Designing a minibinder against a cyanobacterial DUF4388 protein

The starting design is an 88-residue helical minibinder that lays its second and third helices, and the loop between them, against a DUF4388 domain-containing protein from Cyanobacteriota. All structures and changes in binding described here come from computation, not experiment.

Target: MKQENELPFGSDILADLQRGKLMIVNARKRNGLILYKDFHAEFAGPGSAVGGSFDMACQRVLPVGNFSLLEPESDEDRQKAYLIRRQWIRFTKQVTDEPQPIQRAQKILTQFEAFFDAQTVAQMPDEAFARLVGVLPQTVHMVRRSGGDSDGSRR

Starting binder: MSRRERLEKEIREAYEELLKAAEENPYLKALILFAFGFEEPNAEVLDEETLDLLEEVVESYSEGGEELLEAFRKFRRAYRRARRRRRR

Predicted complex (target, then binder):
Amino acid sequence: MKQENELPFGSDILADLQRGKLMIVNARKRNGLILYKDFHAEFAGPGSAVGGSFDMACQRVLPVGNFSLLEPESDEDRQKAYLIRRQWIRFTKQVTDEPQPIQRAQKILTQFEAFFDAQTVAQMPDEAFARLVGVLPQTVHMVRRSGGDSDGSRR
Amino acid sequence: MSRRERLEKEIREAYEELLKAAEENPYLKALILFAFGFEEPNAEVLDEETLDLLEEVVESYSEGGEELLEAFRKFRRAYRRARRRRRR
Repeated sequence: MKQENELPFGSDILADLQRGKLMIVNARKRNGLILYKDFHAEFAGPGSAVGGSFDMACQRVLPVGNFSLLEPESDEDRQKAYLIRRQWIRFTKQVTDEPQPIQRAQKILTQFEAFFDAQTVAQMPDEAFARLVGVLPQTVHMVRRSGGDSDGSRR
Repeated sequence: MSRRERLEKEIREAYEELLKAAEENPYLKALILFAFGFEEPNAEVLDEETLDLLEEVVESYSEGGEELLEAFRKFRRAYRRARRRRRR
């Protein structure tokens, strides 16, 4: 389906979020947006609303995958996108229910790699995953190195 | 075909049916793909808490689409059959 309301890639996403503009992550692409906030981050997966009053405090963004944003075309589009954003938040929170930081990092890395691919995940900074699941970036670093034991780390 | 191979085939077929049933709801399809991996689910990776959440989400978005919920429950039954072989 052609997405005629698609926003151009490279637009000033952060400025738009900070003004409270509401946008939608394209549901038909393997993509998403990492939204950095004060002490954590959120993943807005396909179909998610981003922006509005809740994302005005966003400090940094990281597009992931074949990233594409749409402008909502109706109030129905907005309401559906808000509901979808809430499901991605609930799903991510369930990943963080694991009490062990190493296992949280392992789980989120595995899910991102499965959904996107290894190349996409390799390009994402440790900090992004650390903020998503409430661990230190060093924890993510250690898990990534252990998962790639056969690849020969730079050590 | 061994019992293990039959169960794995059942899970794969049920997953394919689930993704086909979700085709007209791209938002739910994307969430399912993210939760289970893009290509093939592994019964040893999934847990009941994740499946509970996904079933709730599927129910919330099944607007008269009982086929999607039925496909999800069929997948869940296949998952549970695979898990039963490892009783403690």

On the binder's second helix, P26, Y27 and A30 meet target residues including A27, P46 and I84, while L31, L33 and F34 cover an aromatic patch that includes target W88, F91 and F115. Binder F38 follows in the loop, and the third helix runs past target Q87, R90 and Q94. Each round modifies the current lead, the best design so far, and is judged against it.

Round 1 tries Y27K/A30L, and the result is a large predicted loss. Binder Y27 lies against target A27, G47 and I84, and binder A30 against target P46, but the variant cannot be placed reliably. Burying a charge or crowding the proline could each be responsible.

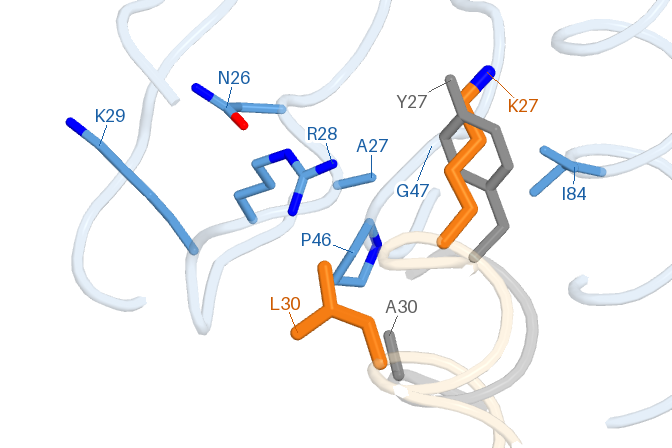
Y27K/A30L overlaid on the earlier pose near target A27, P46, G47 and I84, with old side chains gray, new ones orange and target residues blue. Throughout, dashed lines are the polar contacts of just the one model drawn; the text follows the consensus of the predictions, so the two can differ.

Round 2 makes L31M, which is predicted to be beneficial. The leucine in the second helix touches target W88 and F91; methionine keeps both and adds Q87. Its flexible, unbranched chain probably follows this surface more closely. The variant becomes the current lead.

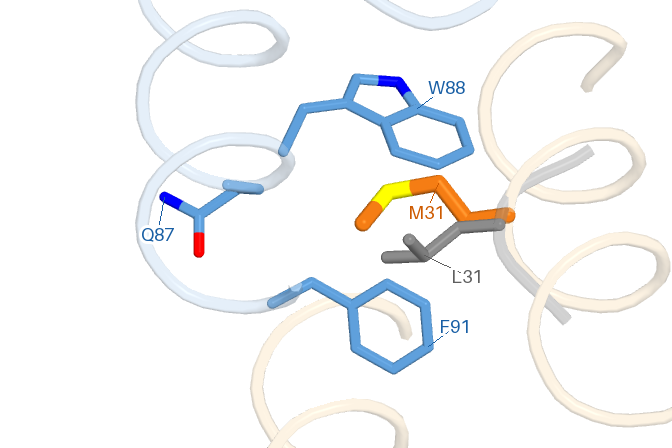
L31M with target Q87, W88 and F91.

In round 3, F34W is predicted to be severely damaging. Binder F34 nestles among target F43, W88, F91, Q111, F112 and F115, and with tryptophan no dependable binding arrangement emerges. A pocket that encloses a phenyl ring this well may have no room for a second ring.

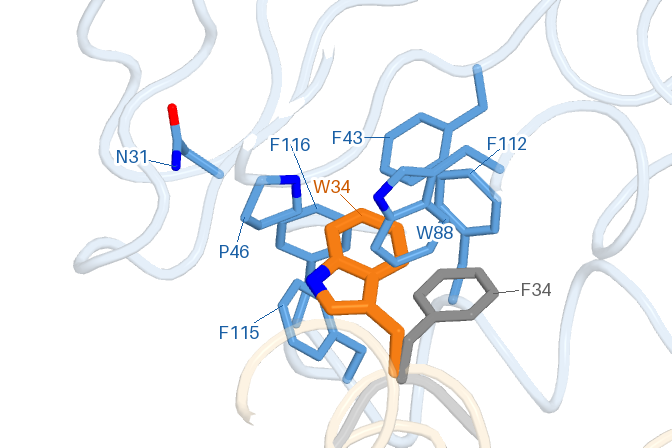
F34W overlaid on the earlier pose near target F43, W88, F112 and F115.

Round 4 combines M31I/F34W and is far inferior by the score. The methionine and phenylalanine share target W88 and F91, and replacing both leaves the docking uncertain. Since F34W does this by itself, we learn little about isoleucine.

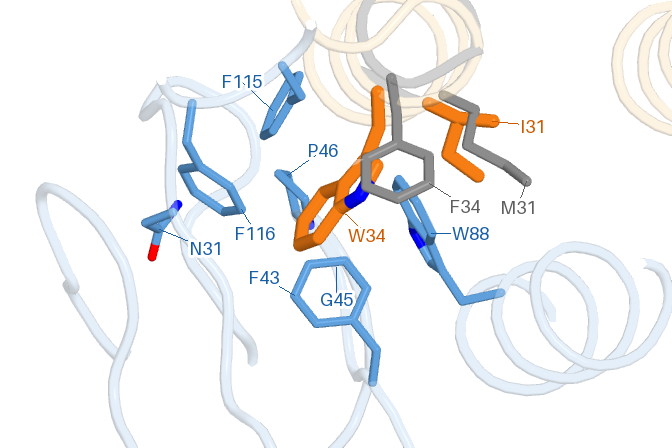
M31I/F34W overlaid on the earlier pose near target F43, P46, W88 and F115.

The replacement in round 5, L33A, brings a predicted loss. Both side chains touch target F115, but a lone methyl group presumably covers less of the ring. A contact can survive while contributing less.

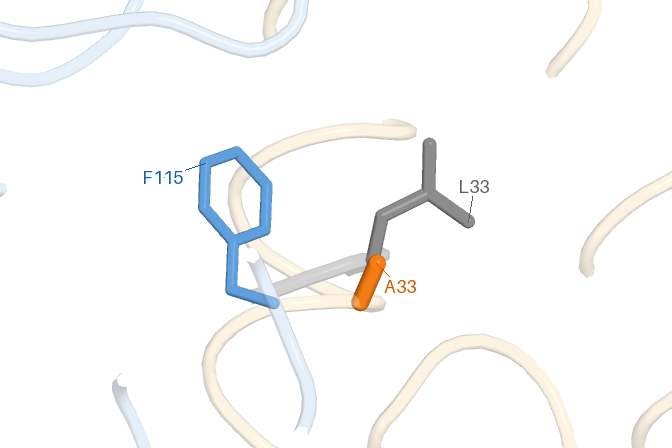
L33A with target F115.

Round 6 tests E63K, which is predicted to be deleterious. Binder E63, in the loop after the third helix, forms a salt bridge with target K80. Lysine finds no lasting partner, as one would expect when attraction gives way to like charges.

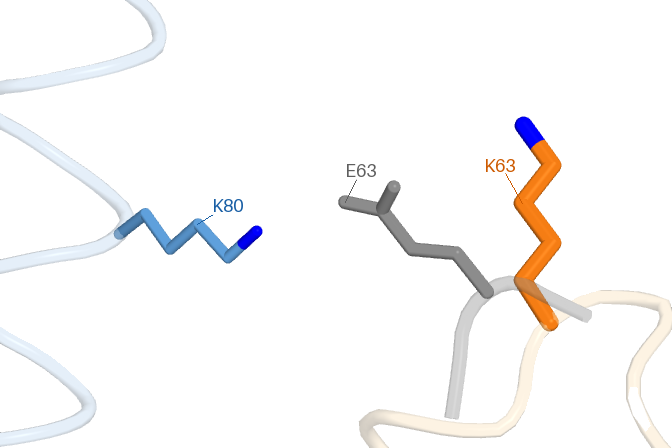
E63K with target K80.

Round 7 pairs T50W/Y61F in the third helix, and the variant is inferior by the score. Binder T50 touches target F91 and hydrogen-bonds to Q94; tryptophan touches both, plus Q111, but forfeits the bond. Binder F61 adds target K80 and I84 to the tyrosine's contact with L83. The extra contacts bring no net benefit, perhaps because of the missing hydrogen bond, though this round cannot separate the replacements.

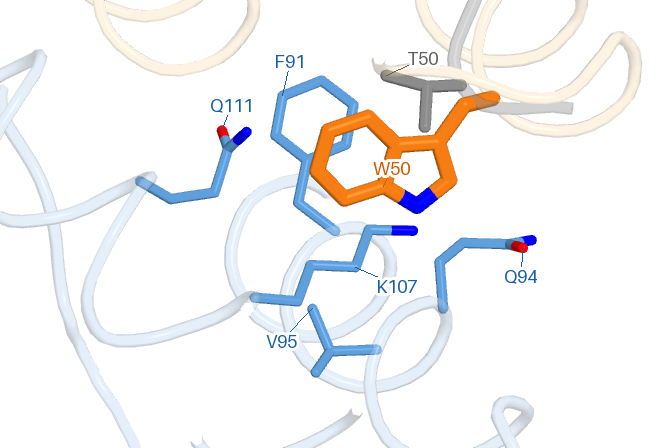
T50W with target F91, Q94, K107 and Q111.

With E56Y, round 8 produces a large predicted loss. Binder E56 in the third helix pairs with target R90, and the tyrosine variant has no trustworthy placement. Removing the negative charge is a plausible cause, as is the added bulk.

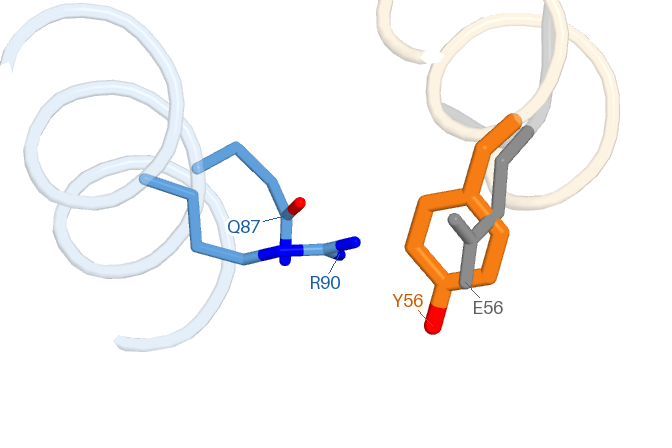
E56Y overlaid on the earlier pose near target Q87 and R90.

Round 9 introduces P26Y, predicted to be strongly deleterious. The proline sits at the start of the second helix against target A27 and R28, and without it the model cannot settle on a complex. Proline suits a helix's first turn, and its compact ring may fit where tyrosine cannot.

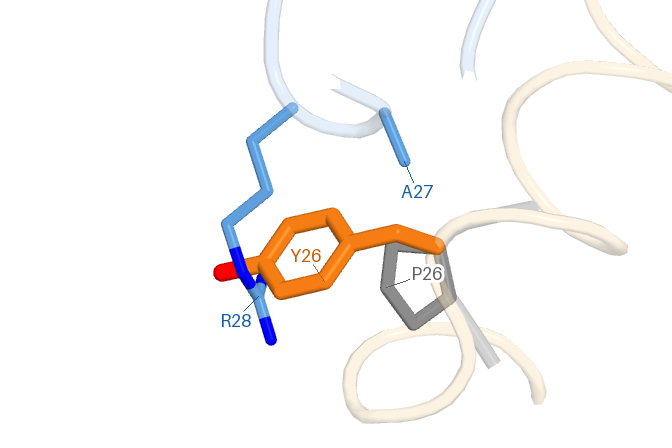
P26Y overlaid on the earlier pose near target A27 and R28.

In round 10, M31L/F38E gives a predicted loss. Leucine at binder position 31 gives up target Q87, undoing round 2. Binder F38 rests against target R30 and shares a backbone hydrogen bond with A114; glutamate trades these for a salt bridge to R30. The reversal probably explains some of the loss, so the glutamate's own effect stays unclear.

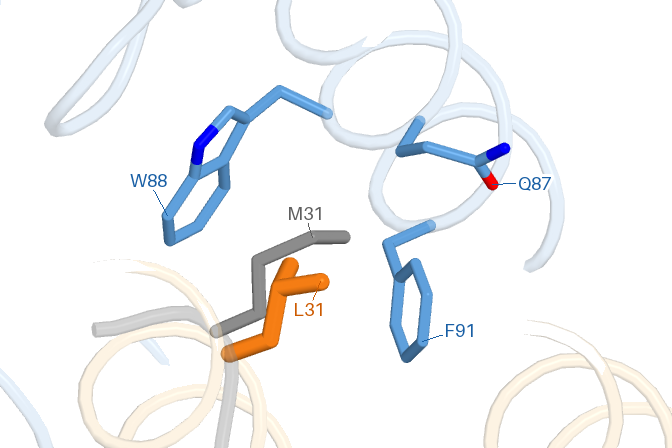
M31L with target Q87, W88 and F91.

Round 11 makes Y27F, and it is predicted to be highly damaging. In the current lead, binder Y27 leans on target I84, yet removing only its hydroxyl leaves the binder's position unresolved. No hydrogen bond from that hydroxyl to the target is evident, so the contacts do not explain the result.

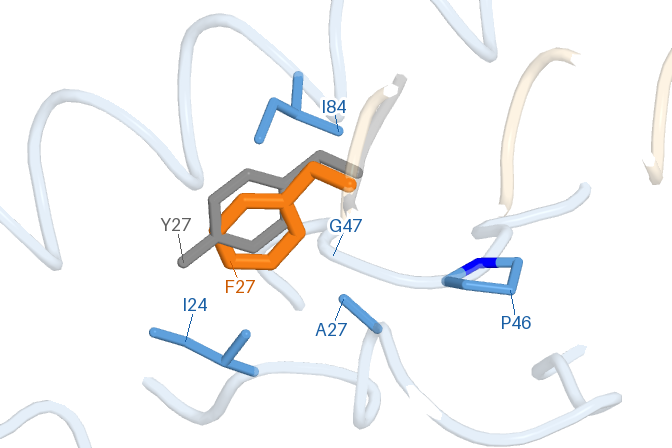
Y27F overlaid on the earlier pose near target A27, P46, G47 and I84.

Round 12 brings L54M/S60E to the third helix, for a large predicted gain. Neither original residue holds a steady contact with the target. Binder M54 now reaches target F91, while E60 has no steady partner in this model. Elsewhere, the backbone of binder A35 gains a hydrogen bond to target Q111, and binder N42 and V45 meet target A114 and Q111, respectively. This suggests that the connecting loop seats more closely, although neither replacement can be credited alone. Both enter the current lead.

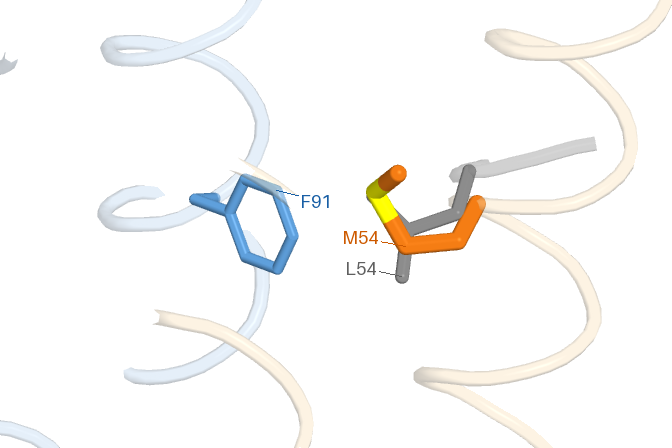
L54M with target F91.

In round 13, T50N proves superior by the score. Asparagine preserves the threonine's contact with target F91 and hydrogen bond to Q94, and adds a hydrogen bond to Q111. An amide can both donate and accept, which likely lets it link the two glutamines in a way the tryptophan of round 7 does not. N50 is carried forward.

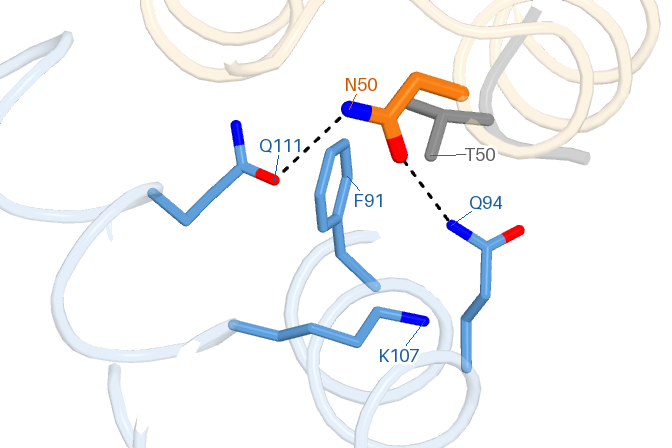
T50N with target F91, Q94, K107 and Q111.

Round 14 tries V45Q, with a large predicted loss. The valine in the binder's loop touches target T110, Q111 and A114; glutamine retains only T110. Binder A35, N42 and E44 also lose their holds on target Q111, A114 and T110, respectively, though binder M31 picks up target I84. The compact, nonpolar valine seems to anchor its neighbors.

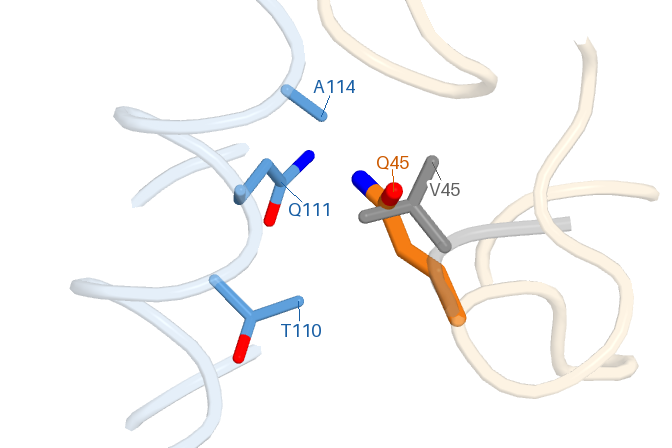
V45Q with target T110, Q111 and A114.

Round 15 makes F38G, which is far inferior by the score. The phenylalanine now contacts target R30 and F115, besides its backbone bond to A114, whereas glycine only grazes A114. The same A35, N42 and E44 contacts disappear from the binder. Glycine could in principle make the backbone bond, so the ring probably helps hold the loop in position.

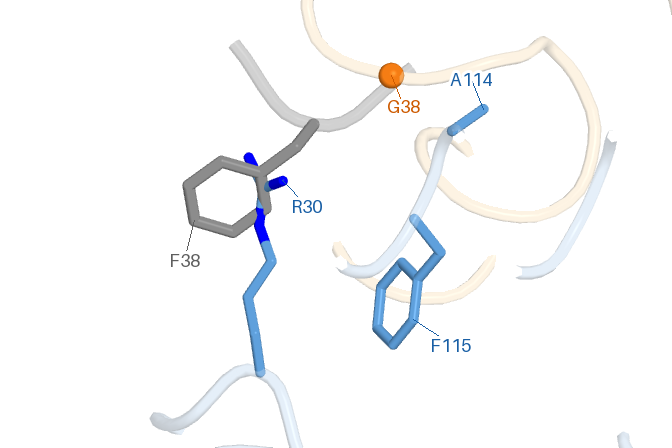
F38G with target R30, A114 and F115.

In round 16, Y61F alone is predicted to be neutral, and the current lead stays. Binder Y61 touches target L83 and Q87 and hydrogen-bonds to the latter. Phenylalanine drops the bond but adds I84, apparently an even trade. This points toward T50W as the trouble in round 7, although the background has since changed.

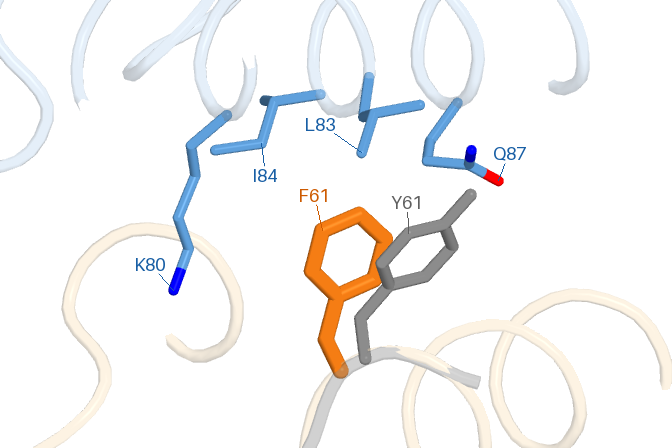
Y61F with target K80, L83, I84 and Q87.

Round 17 tests V45D, predicted to be strongly deleterious. Aspartate keeps none of the valine's contacts with target T110, Q111 and A114. Binder F34 loses target F91, and the backbone bonds from binder F34 and A35 to target Q111 vanish, despite a new salt bridge between binder D47 and target K107. As with glutamine, a polar group seems poorly suited to this spot.

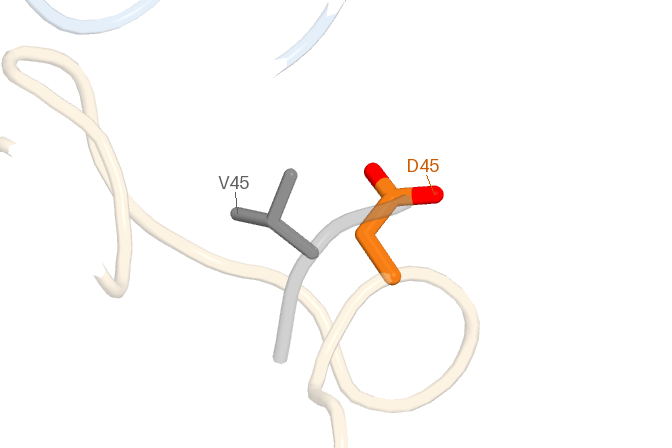
V45D, with the old binder laid onto the new pose and no target residue close enough to draw.

Round 18 introduces M31H, and the outcome is a large predicted loss. The methionine lies against target Q87 and W88, while the histidine variant yields no credible docking. A rigid, polar ring presumably fits badly where leucine serves and flexible methionine does better.

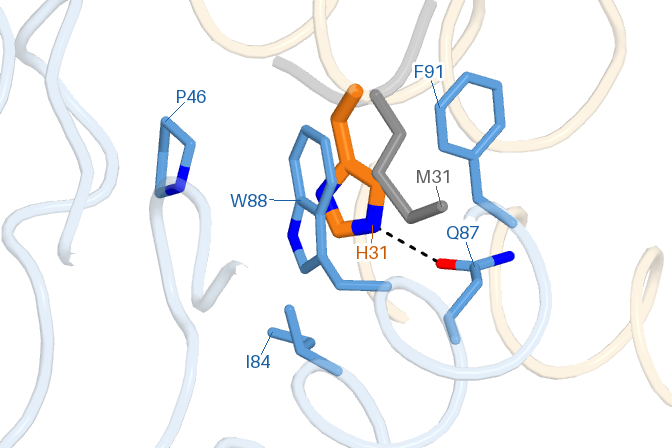
M31H near target P46, I84, Q87, W88 and F91.

The best design overall is the one from round 13, carrying L31M/T50N/L54M/S60E. It is far superior to the start by the score, and its interface is modelled with confidence. In this model, binder E60 joins E56 in pairing with target R90.

Final binder: MSRRERLEKEIREAYEELLKAAEENPYLKAMILFAFGFEEPNAEVLDEENLDLMEEVVEEYSEGGEELLEAFRKFRRAYRRARRRRRR

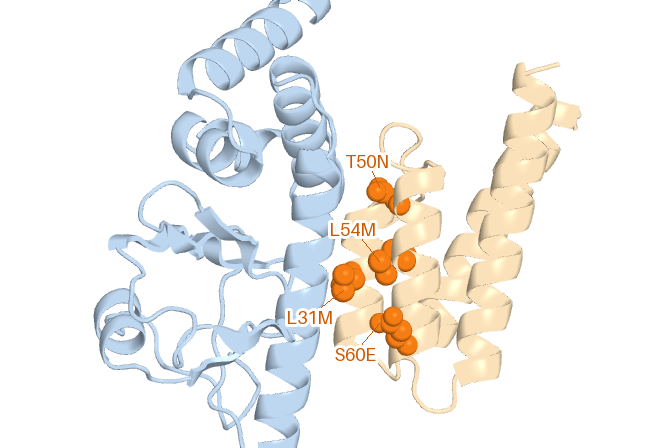
The final complex, with the target pale blue, the binder pale orange and side chains that differ from the start as orange spheres.

The predictions favor a binder that covers the target's aromatic patch with closely fitted nonpolar side chains: F34 in the pocket, M31 against target Q87 and W88, and L33 against target F115. M54, beside target F91, is favored together with E60. The binder's P26 and Y27 are best kept, as are F38 and V45, which appear to seat the loop against target residues T110 to F115.

Around this core, the models prefer a small amide at binder position 50 to link target Q94 and Q111, and acidic residues at 56 and 63 to face target R90 and K80. Binder position 61 accepts either tyrosine or phenylalanine. The predictions argue against enlarging P26 or F34, trimming L33 or F38, removing the hydroxyl of Y27, putting polar groups at 31 or 45, and giving up the negative charge at 56 or 63.